Side-chain replacements in a minibinder against bis(5'-nucleosyl)-tetraphosphatase

An exposed β-strand edge poses a mixed chemical problem. Its backbone offers hydrogen bonds to a partner strand, while the charged, polar and greasy side chains around it each need suitable company. Here the strand belongs to the asymmetrical bis(5'-nucleosyl)-tetraphosphatase of Endomicrobiia, and its partner is a 65-residue minibinder. All structures and binding effects below are computed with a model, and none is measured.

Target sequence: MLKEFSCGAVVYKVESGQPVFLLVFSKRNGNWGFPKGHIESGETEKSAAKREIFEETGISEIEFVGNFRAEDTYIISGALKETKDKPVEKHSVYFLAKALIETEKYDVNEISEVAWFNKADAKNKLSFENQKKMLELANEAIIKTEGI

Starting binder: LNVLVGGTVFIIDPEYLKTPGRARSRYERIRDYARENGIPLDEDDPNIRELRAYVEAEEAAEAAQ

Predicted complex (target, then binder):
Amino acid sequence: MLKEFSCGAVVYKVESGQPVFLLVFSKRNGNWGFPKGHIESGETEKSAAKREIFEETGISEIEFVGNFRAEDTYIISGALKETKDKPVEKHSVYFLAKALIETEKYDVNEISEVAWFNKADAKNKLSFENQKKMLELANEAIIKTEGI
Amino acid sequence: LNVLVGGTVFIIDPEYLKTPGRARSRYERIRDYARENGIPLDEDDPNIRELRAYVEAEEAAEAAQ
Repeated sequence: MLKEFSCGAVVYKVESGQPVFLLVFSKRNGNWGFPKGHIESGETEKSAAKREIFEETGISEIEFVGNFRAEDTYIISGALKETKDKPVEKHSVYFLAKALIETEKYDVNEISEVAWFNKADAKNKLSFENQKKMLELANEAIIKTEGI
Repeated sequence: LNVLVGGTVFIIDPEYLKTPGRARSRYERIRDYARENGIPLDEDDPNIRELRAYVEAEEAAEAAQ
């Protein structure tokens, strides 16, 4: 079976002693999710995740924290030229990324395609149970890392 | 079902595993990940035991056909 590889992150910041999470809205799929995308030739997992976070959200100043790495696997219809309309095994890897620039908002979208949510709201926005589980795991890692 | 190997958490929905071939695919990915990173796979881990139970059920169903 053909395989596809994506990398992304749960992106967070701490506001008033609480984690808040960055989600992106996919107009193509009609749902909220974590920033991620396909790994390009010559990239590491972290370099791909950092690039995709920047491309989708405009945030470039991040720190990967907590030694957090989570992996999810689906069988889906392929999205690349060579895999299009074929069944593929998709591997998605997620890191945990702290946004370091709280006061600089890169206004890449005047459309509400990127937004910060507290944990409860982020959980409600996420459509899939594995994404909700990812959020819970990330939240636990943030609390430990930040001492909150 | 969360399987921890070498600092990576593999997030597995048990409902997803009920489709033939998915449990074996997930187990093989985890085994291969452990081998690639020089980590002995703990076959006594309750979560790995649970995943193997799904794999064994698939194999039993295939053998009965």

At the start, binder Val9 and Ile11 pair their backbones with the target strand at Arg69 and Glu71, and Ile11 also leans on the target helix spanning Asn130 to Leu137. Binder Tyr16 meets target Tyr74 and Ile75. From the binder's second helix, Ser25, Arg26 and Arg29 reach target Glu89, Thr73 and Glu71, respectively. Each candidate carries replacements in the current lead, the best binder so far.

Applied to the starting binder, p.Ser25Thr is predicted to be strongly detrimental to binding. Binder Ser25 hydrogen-bonds to target Glu89, whereas the threonine candidate cannot be placed reliably on the target. Threonine keeps the hydroxyl but adds a β-branch that may sit poorly in a helix, though no trustworthy contacts are available to confirm this.

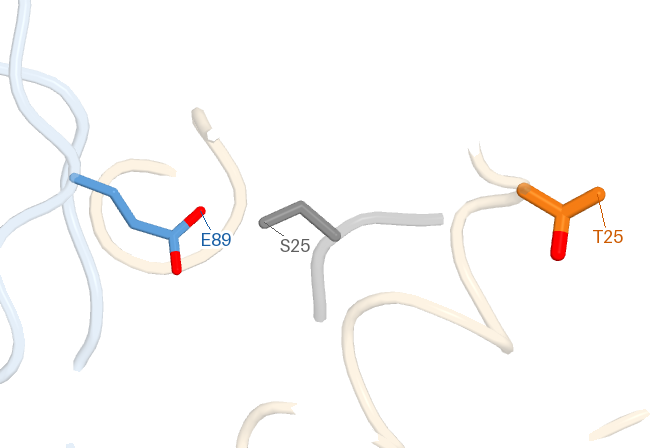
The p.Ser25Thr candidate is laid onto the earlier design's pose, with the old side chain gray, the new one orange and target Glu89 blue. The close-ups each come from a single predicted structure, whose polar contacts are dashed; a bond that most other predictions lack is treated as absent in the text.

Judged against the current lead, the p.Arg22Phe candidate's predicted hold on the target is firmer. Arg22, in the binder's second helix, only grazes target Ile75, but phenylalanine rests against target Thr73, Ile75 and Glu89. The ring probably covers their nonpolar atoms better than a flexible, charged chain does. Binder Thr19 also gains contact with target Ile75, and binder Arg26 a salt bridge to target Glu89. This candidate becomes the lead.

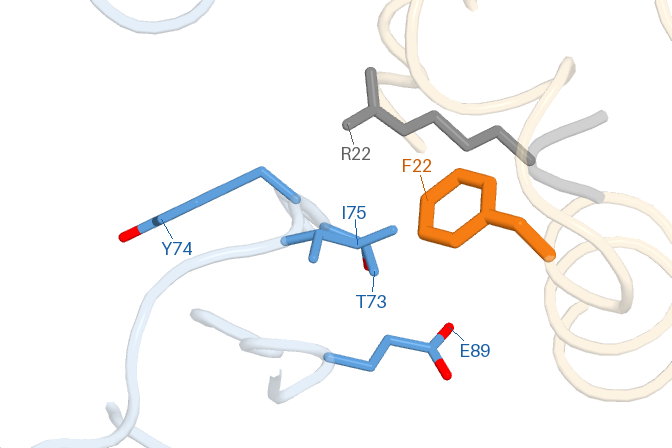
Replacement p.Arg22Phe is shown with target Thr73, Tyr74, Ile75 and Glu89.

The binder with p.Ile11Arg is a weaker predicted hit than the current lead. Backbone pairing with target Glu71 survives, and arginine forms a salt bridge to target Asp72, but it gives up target Met134 and brings its positive charge near target Lys133. The new ion pair apparently cannot repay the repulsion and lost nonpolar contact.

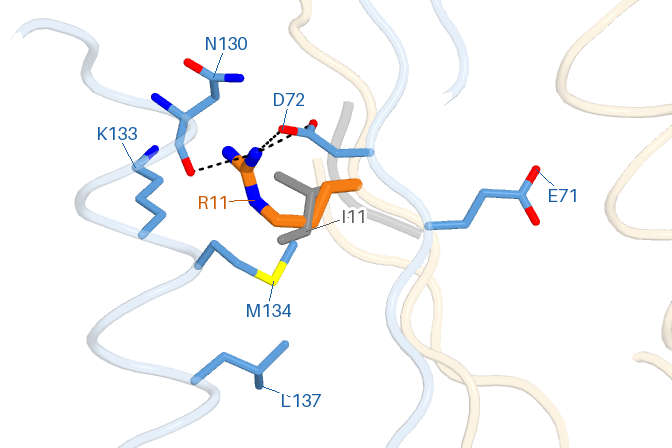
Replacement p.Ile11Arg is shown with target Glu71, Asp72, Asn130, Lys133, Met134 and Leu137.

Modelled binding after p.Ser25Lys is worse than that of the current lead. The serine hydrogen bond to target Glu89 disappears, and lysine only brushes target Met1 and Glu89. A positive charge near that carboxylate seems insufficient without a direct bond.

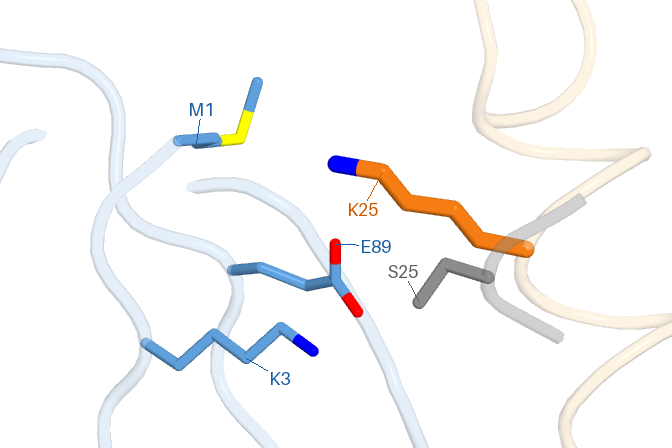
Replacement p.Ser25Lys is shown with target Met1, Lys3 and Glu89.

The candidate combining p.Ile11Phe and p.Tyr16Asp is predicted to engage the target more strongly than the current lead. Where isoleucine touches target Asn130 and Met134, binder Phe11 also reaches target Ala70, Asp72, Lys133 and Leu137, and its backbone pairing extends to target Thr73. Binder Asp16 keeps tyrosine's contact with target Tyr74 and Ile75 and hydrogen-bonds to the Ile75 backbone. Either replacement could account for the gain, and both are carried forward.

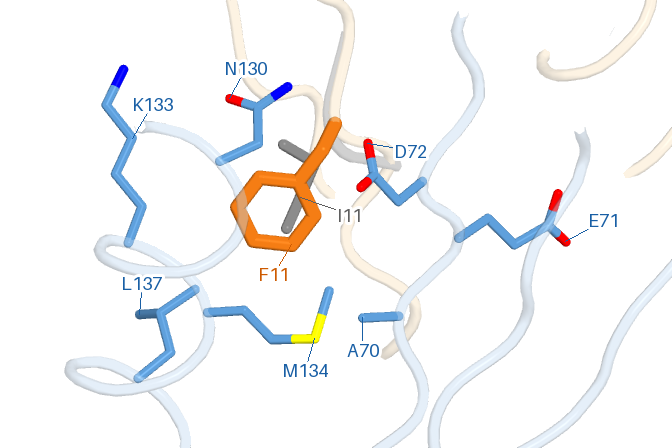
Replacement p.Ile11Phe is shown with target Ala70, Glu71, Asp72, Asn130, Lys133, Met134 and Leu137.

Applied to this new lead, p.Asp16Pro is predicted to be highly detrimental. Proline keeps no stable contact with the target, so this position loses both its fit against target Tyr74 and Ile75 and its hydrogen bond. The rigid ring may also distort the binder's first helix.

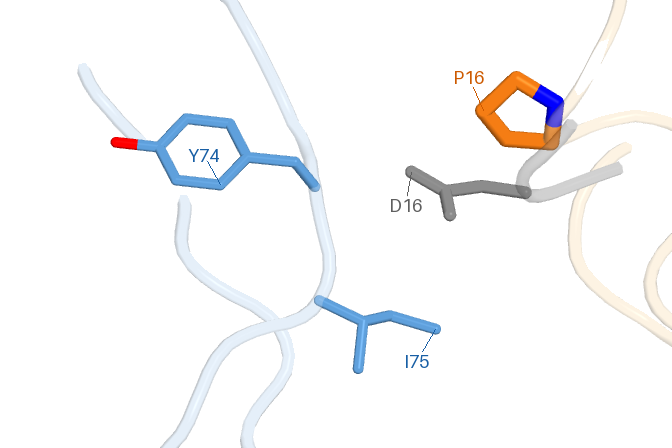
Replacement p.Asp16Pro is shown with target Tyr74 and Ile75.

With p.Asp13Leu and p.Asp16Leu together, the modelled hold is looser than the current lead's. In a binder loop, Leu13 makes fuller contact with target Asn130 than aspartate does. Binder Leu16, however, retains only target Tyr74, and binder Phe11 loses its backbone pairing with target Thr73. The lost hydrogen bonds may outweigh the added nonpolar surface, although the two effects are not separated here.

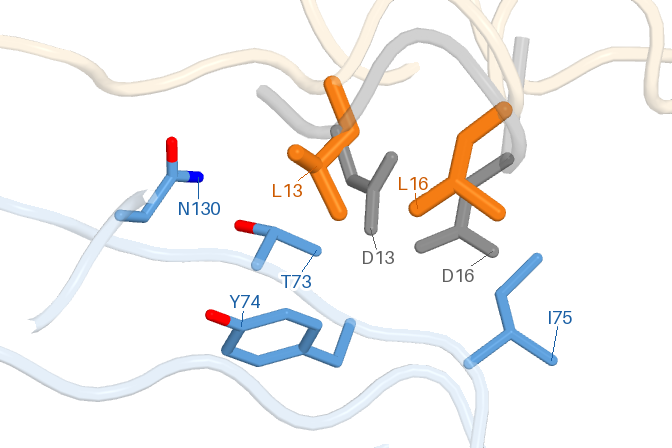
Replacements p.Asp13Leu and p.Asp16Leu are shown with target Thr73, Tyr74, Ile75 and Asn130.

The binder with p.Thr8Arg is a far weaker predicted hit than the current lead. Thr8, on the binder's pairing strand, lies against target Arg69 and hydrogen-bonds to it. The arginine candidate has no dependable bound arrangement, so repulsion between the arginines is a plausible but unconfirmed cause.

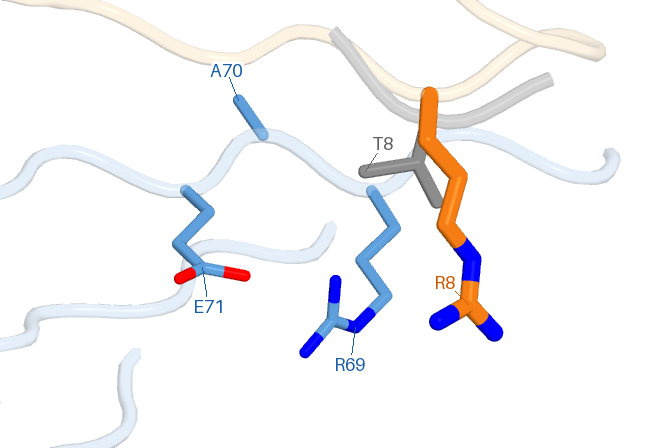
Replacement p.Thr8Arg is shown with target Arg69, Ala70 and Glu71.

Computed binding after p.Phe22Asn is worse than that of the current lead. The small amide makes no lasting contact where the ring covers target Thr73, Ile75 and Glu89. Binder Asp16 also lets go of target Ile75, and binder Phe11 of the target Thr73 backbone, suggesting that the ring helps seat neighbouring parts of the interface.

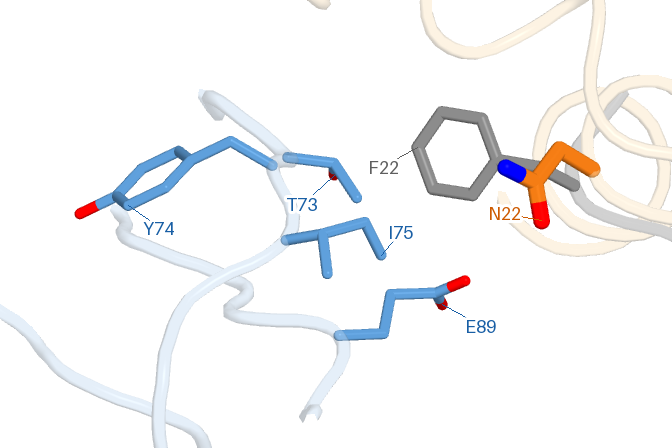
Replacement p.Phe22Asn is shown with target Thr73, Tyr74, Ile75 and Glu89.

The candidate with p.Phe10Tyr and p.Asp16Phe is expected to engage the target less strongly than the current lead. Binder Tyr10 lies against target Glu71 just as phenylalanine does. Binder Phe16 still touches target Tyr74 and Ile75 but cannot make aspartate's hydrogen bond, and binder Phe11 again unpairs from target Thr73. New bonds from binder Arg26 to target Glu71 and His91 apparently do not compensate, and neither replacement can be blamed alone.

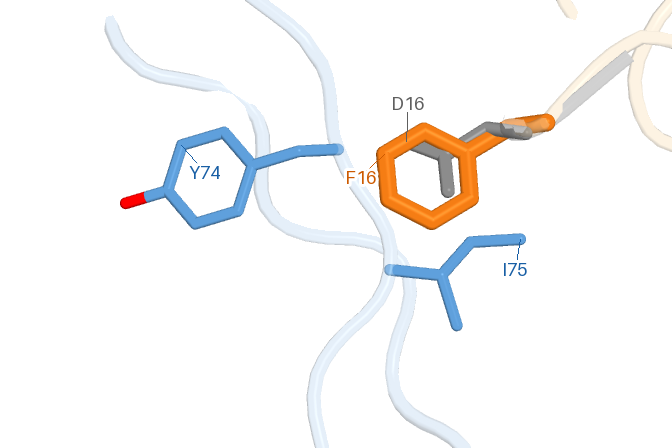
Replacement p.Asp16Phe is shown with target Tyr74 and Ile75.

In this binder, p.Arg29Lys is predicted to be severely detrimental. Binder Arg29 forms a salt bridge with target Glu71 despite the like charge of target Arg69 nearby. Lysine keeps the charge but hardly reaches Glu71, which points to arginine's length and broad guanidinium group as the useful features.

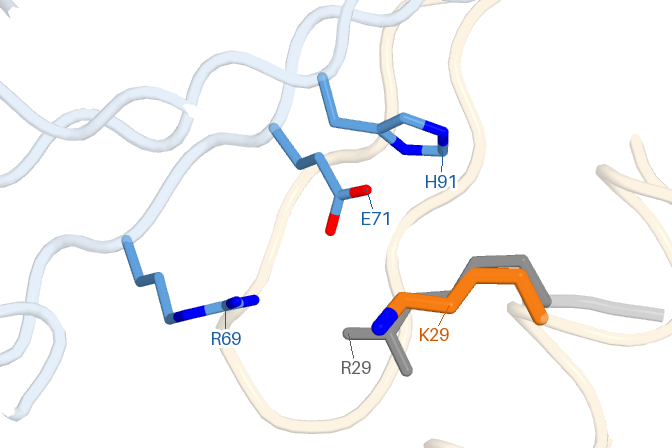
Replacement p.Arg29Lys is shown with target Arg69, Glu71 and His91.

Against the current lead, the p.Ser25Arg candidate's computed hold is firmer. The hydrogen bond to target Glu89 becomes a salt bridge, and binder Phe22 gains contact with target Tyr74. Since lysine makes no such bridge here, guanidinium reach and geometry probably matter beyond charge. This candidate takes the lead.

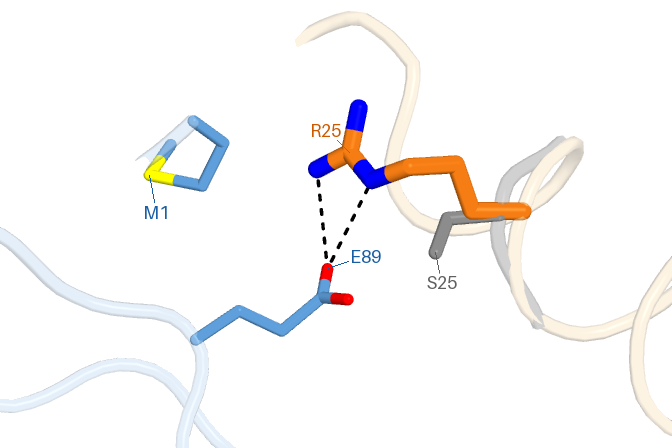
Replacement p.Ser25Arg is shown with target Met1 and Glu89.

The binder with p.Arg29Gln is a much weaker predicted hit than the current lead. Glutamine removes the like charge beside target Arg69 and hydrogen-bonds to target His91, but forfeits the salt bridge to target Glu71. Binder Arg26 picks up that glutamate, while binder Asp16 loses target Tyr74. As with lysine, the bridge from position 29 appears hard to replace.

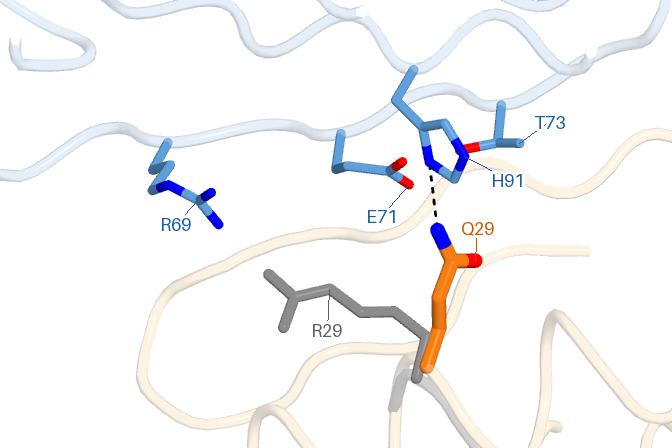
Replacement p.Arg29Gln is shown with target Arg69, Glu71, Thr73 and His91.

Predicted binding after the reversion p.Phe11Ile is worse than that of the current lead. Isoleucine keeps target Asn130, Met134 and Leu137 but loses Ala70, Asp72, Lys133 and the backbone pairing with Thr73. This isolates a benefit of binder Phe11, probably because its larger ring spans the target's strand and helix.

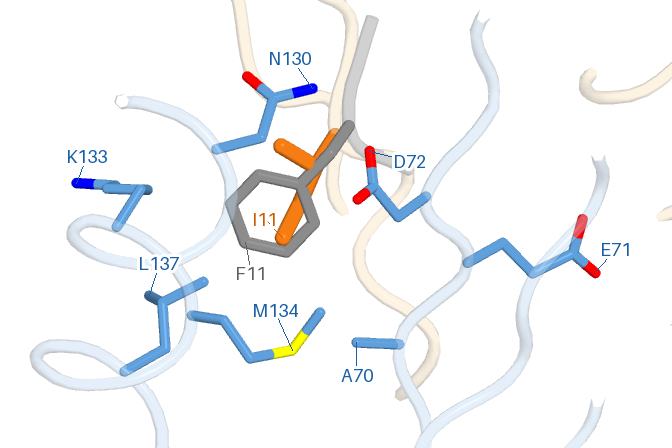
Replacement p.Phe11Ile is shown with target Ala70, Glu71, Asp72, Asn130, Lys133, Met134 and Leu137.

The p.Ile12Met candidate is modelled as engaging the target more strongly than the current lead. At this position on the binder's pairing strand, both side chains merely skim target Thr73 and Asn130, so the contacts do not explain the gain. Met12 is carried forward.

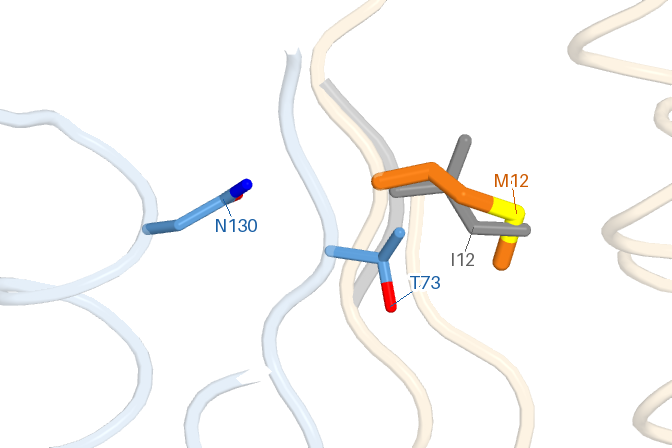
Replacement p.Ile12Met is shown with target Thr73 and Asn130.

Applied together, p.Asp16Trp and p.Phe22Gln are predicted to be very detrimental. In the lead, both binder positions touch target Tyr74 and Ile75, but this candidate cannot be positioned with any certainty. Added bulk at 16, loss of the ring at 22, or both could be responsible.

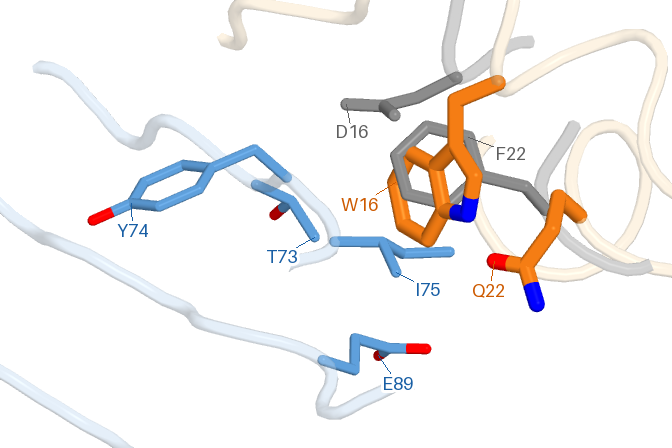
Replacements p.Asp16Trp and p.Phe22Gln are shown with target Thr73, Tyr74, Ile75 and Glu89.

With p.Val9Leu and p.Phe10Ile, the expected hold is far looser than the current lead's. Binder Leu9 preserves the backbone pairing and contact with target Leu137 and adds target Phe68 and Ala70, while binder Ile10 nearly loses target Glu71. Crowding at 9 or the missing ring at 10 might contribute, but the contacts do not clearly explain so large a drop.

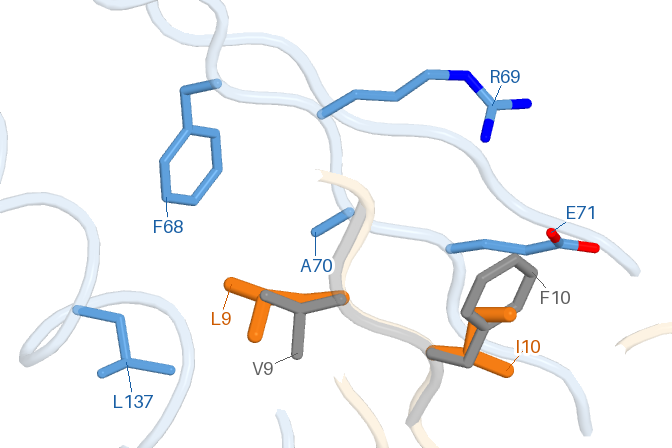
Replacements p.Val9Leu and p.Phe10Ile are shown with target Phe68, Arg69, Ala70, Glu71 and Leu137.

The binder with p.Asp16Leu alone is a far weaker computed hit than the current lead. Leucine touches target Tyr74 but neither contacts nor hydrogen-bonds to target Ile75. Binder Thr19 also loses target Ile75, and binder Phe22 loses target Tyr74 and Glu89. The aspartate's hydrogen bond may therefore anchor this whole region.

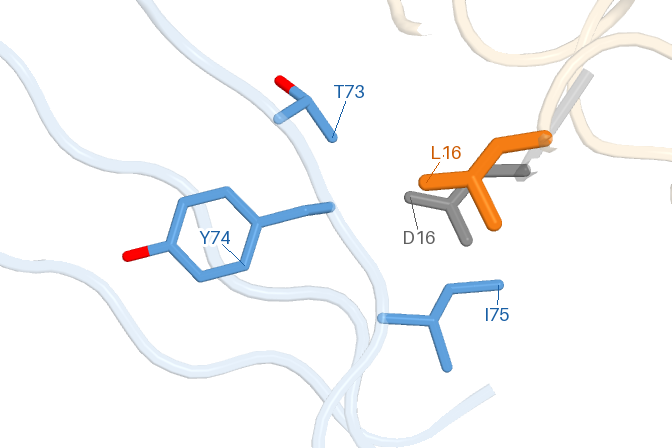
Replacement p.Asp16Leu is shown with target Thr73, Tyr74 and Ile75.

Modelled binding after p.Thr19Lys is about on par with that of the current lead. Either residue in this binder loop rests against target Ile75, and a new contact between binder Arg25 and target Met1 brings no evident benefit. The lead keeps Thr19.

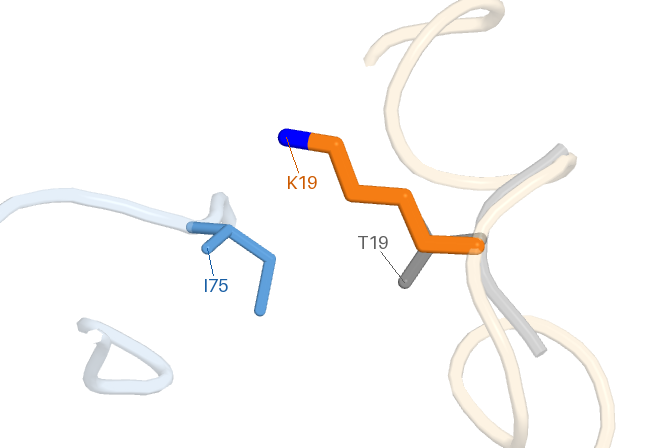
Replacement p.Thr19Lys is shown with target Ile75.

The best design overall carries p.Ile11Phe, p.Ile12Met, p.Tyr16Asp, p.Arg22Phe and p.Ser25Arg. Its predicted binding is far better than the starting binder's, and its interface is modelled with confidence.

Final binder: LNVLVGGTVFFMDPEDLKTPGFARRRYERIRDYARENGIPLDEDDPNIRELRAYVEAEEAAEAAQ

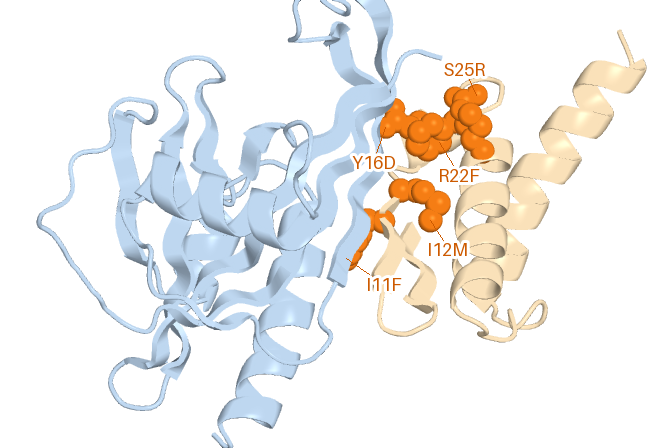
The whole final complex is shown with the target pale blue, the binder pale orange and the side chains that differ from the start as orange spheres.

Against this target, the predictions favor a binder strand whose positions 9 and 11 pair with the backbone of target Arg69, Glu71 and Thr73. On that strand they favor threonine at 8 beside target Arg69, Val9 and Phe10 kept as a pair, and phenylalanine at 11 to reach the target helix. Methionine is preferred to isoleucine at 12 for unclear reasons. Around target Tyr74 and Ile75, they favor a binder aspartate at 16 that hydrogen-bonds to the backbone and an aromatic ring at 22, while position 19 accepts threonine or lysine. Target Glu89 and Glu71 are best met by arginines, at binder positions 25 and 26 for the former and 29 for the latter. In the binder, the predictions disfavor arginine at 8 or 11, proline or leucine at 16, asparagine at 22, threonine or lysine at 25, and lysine or glutamine at 29.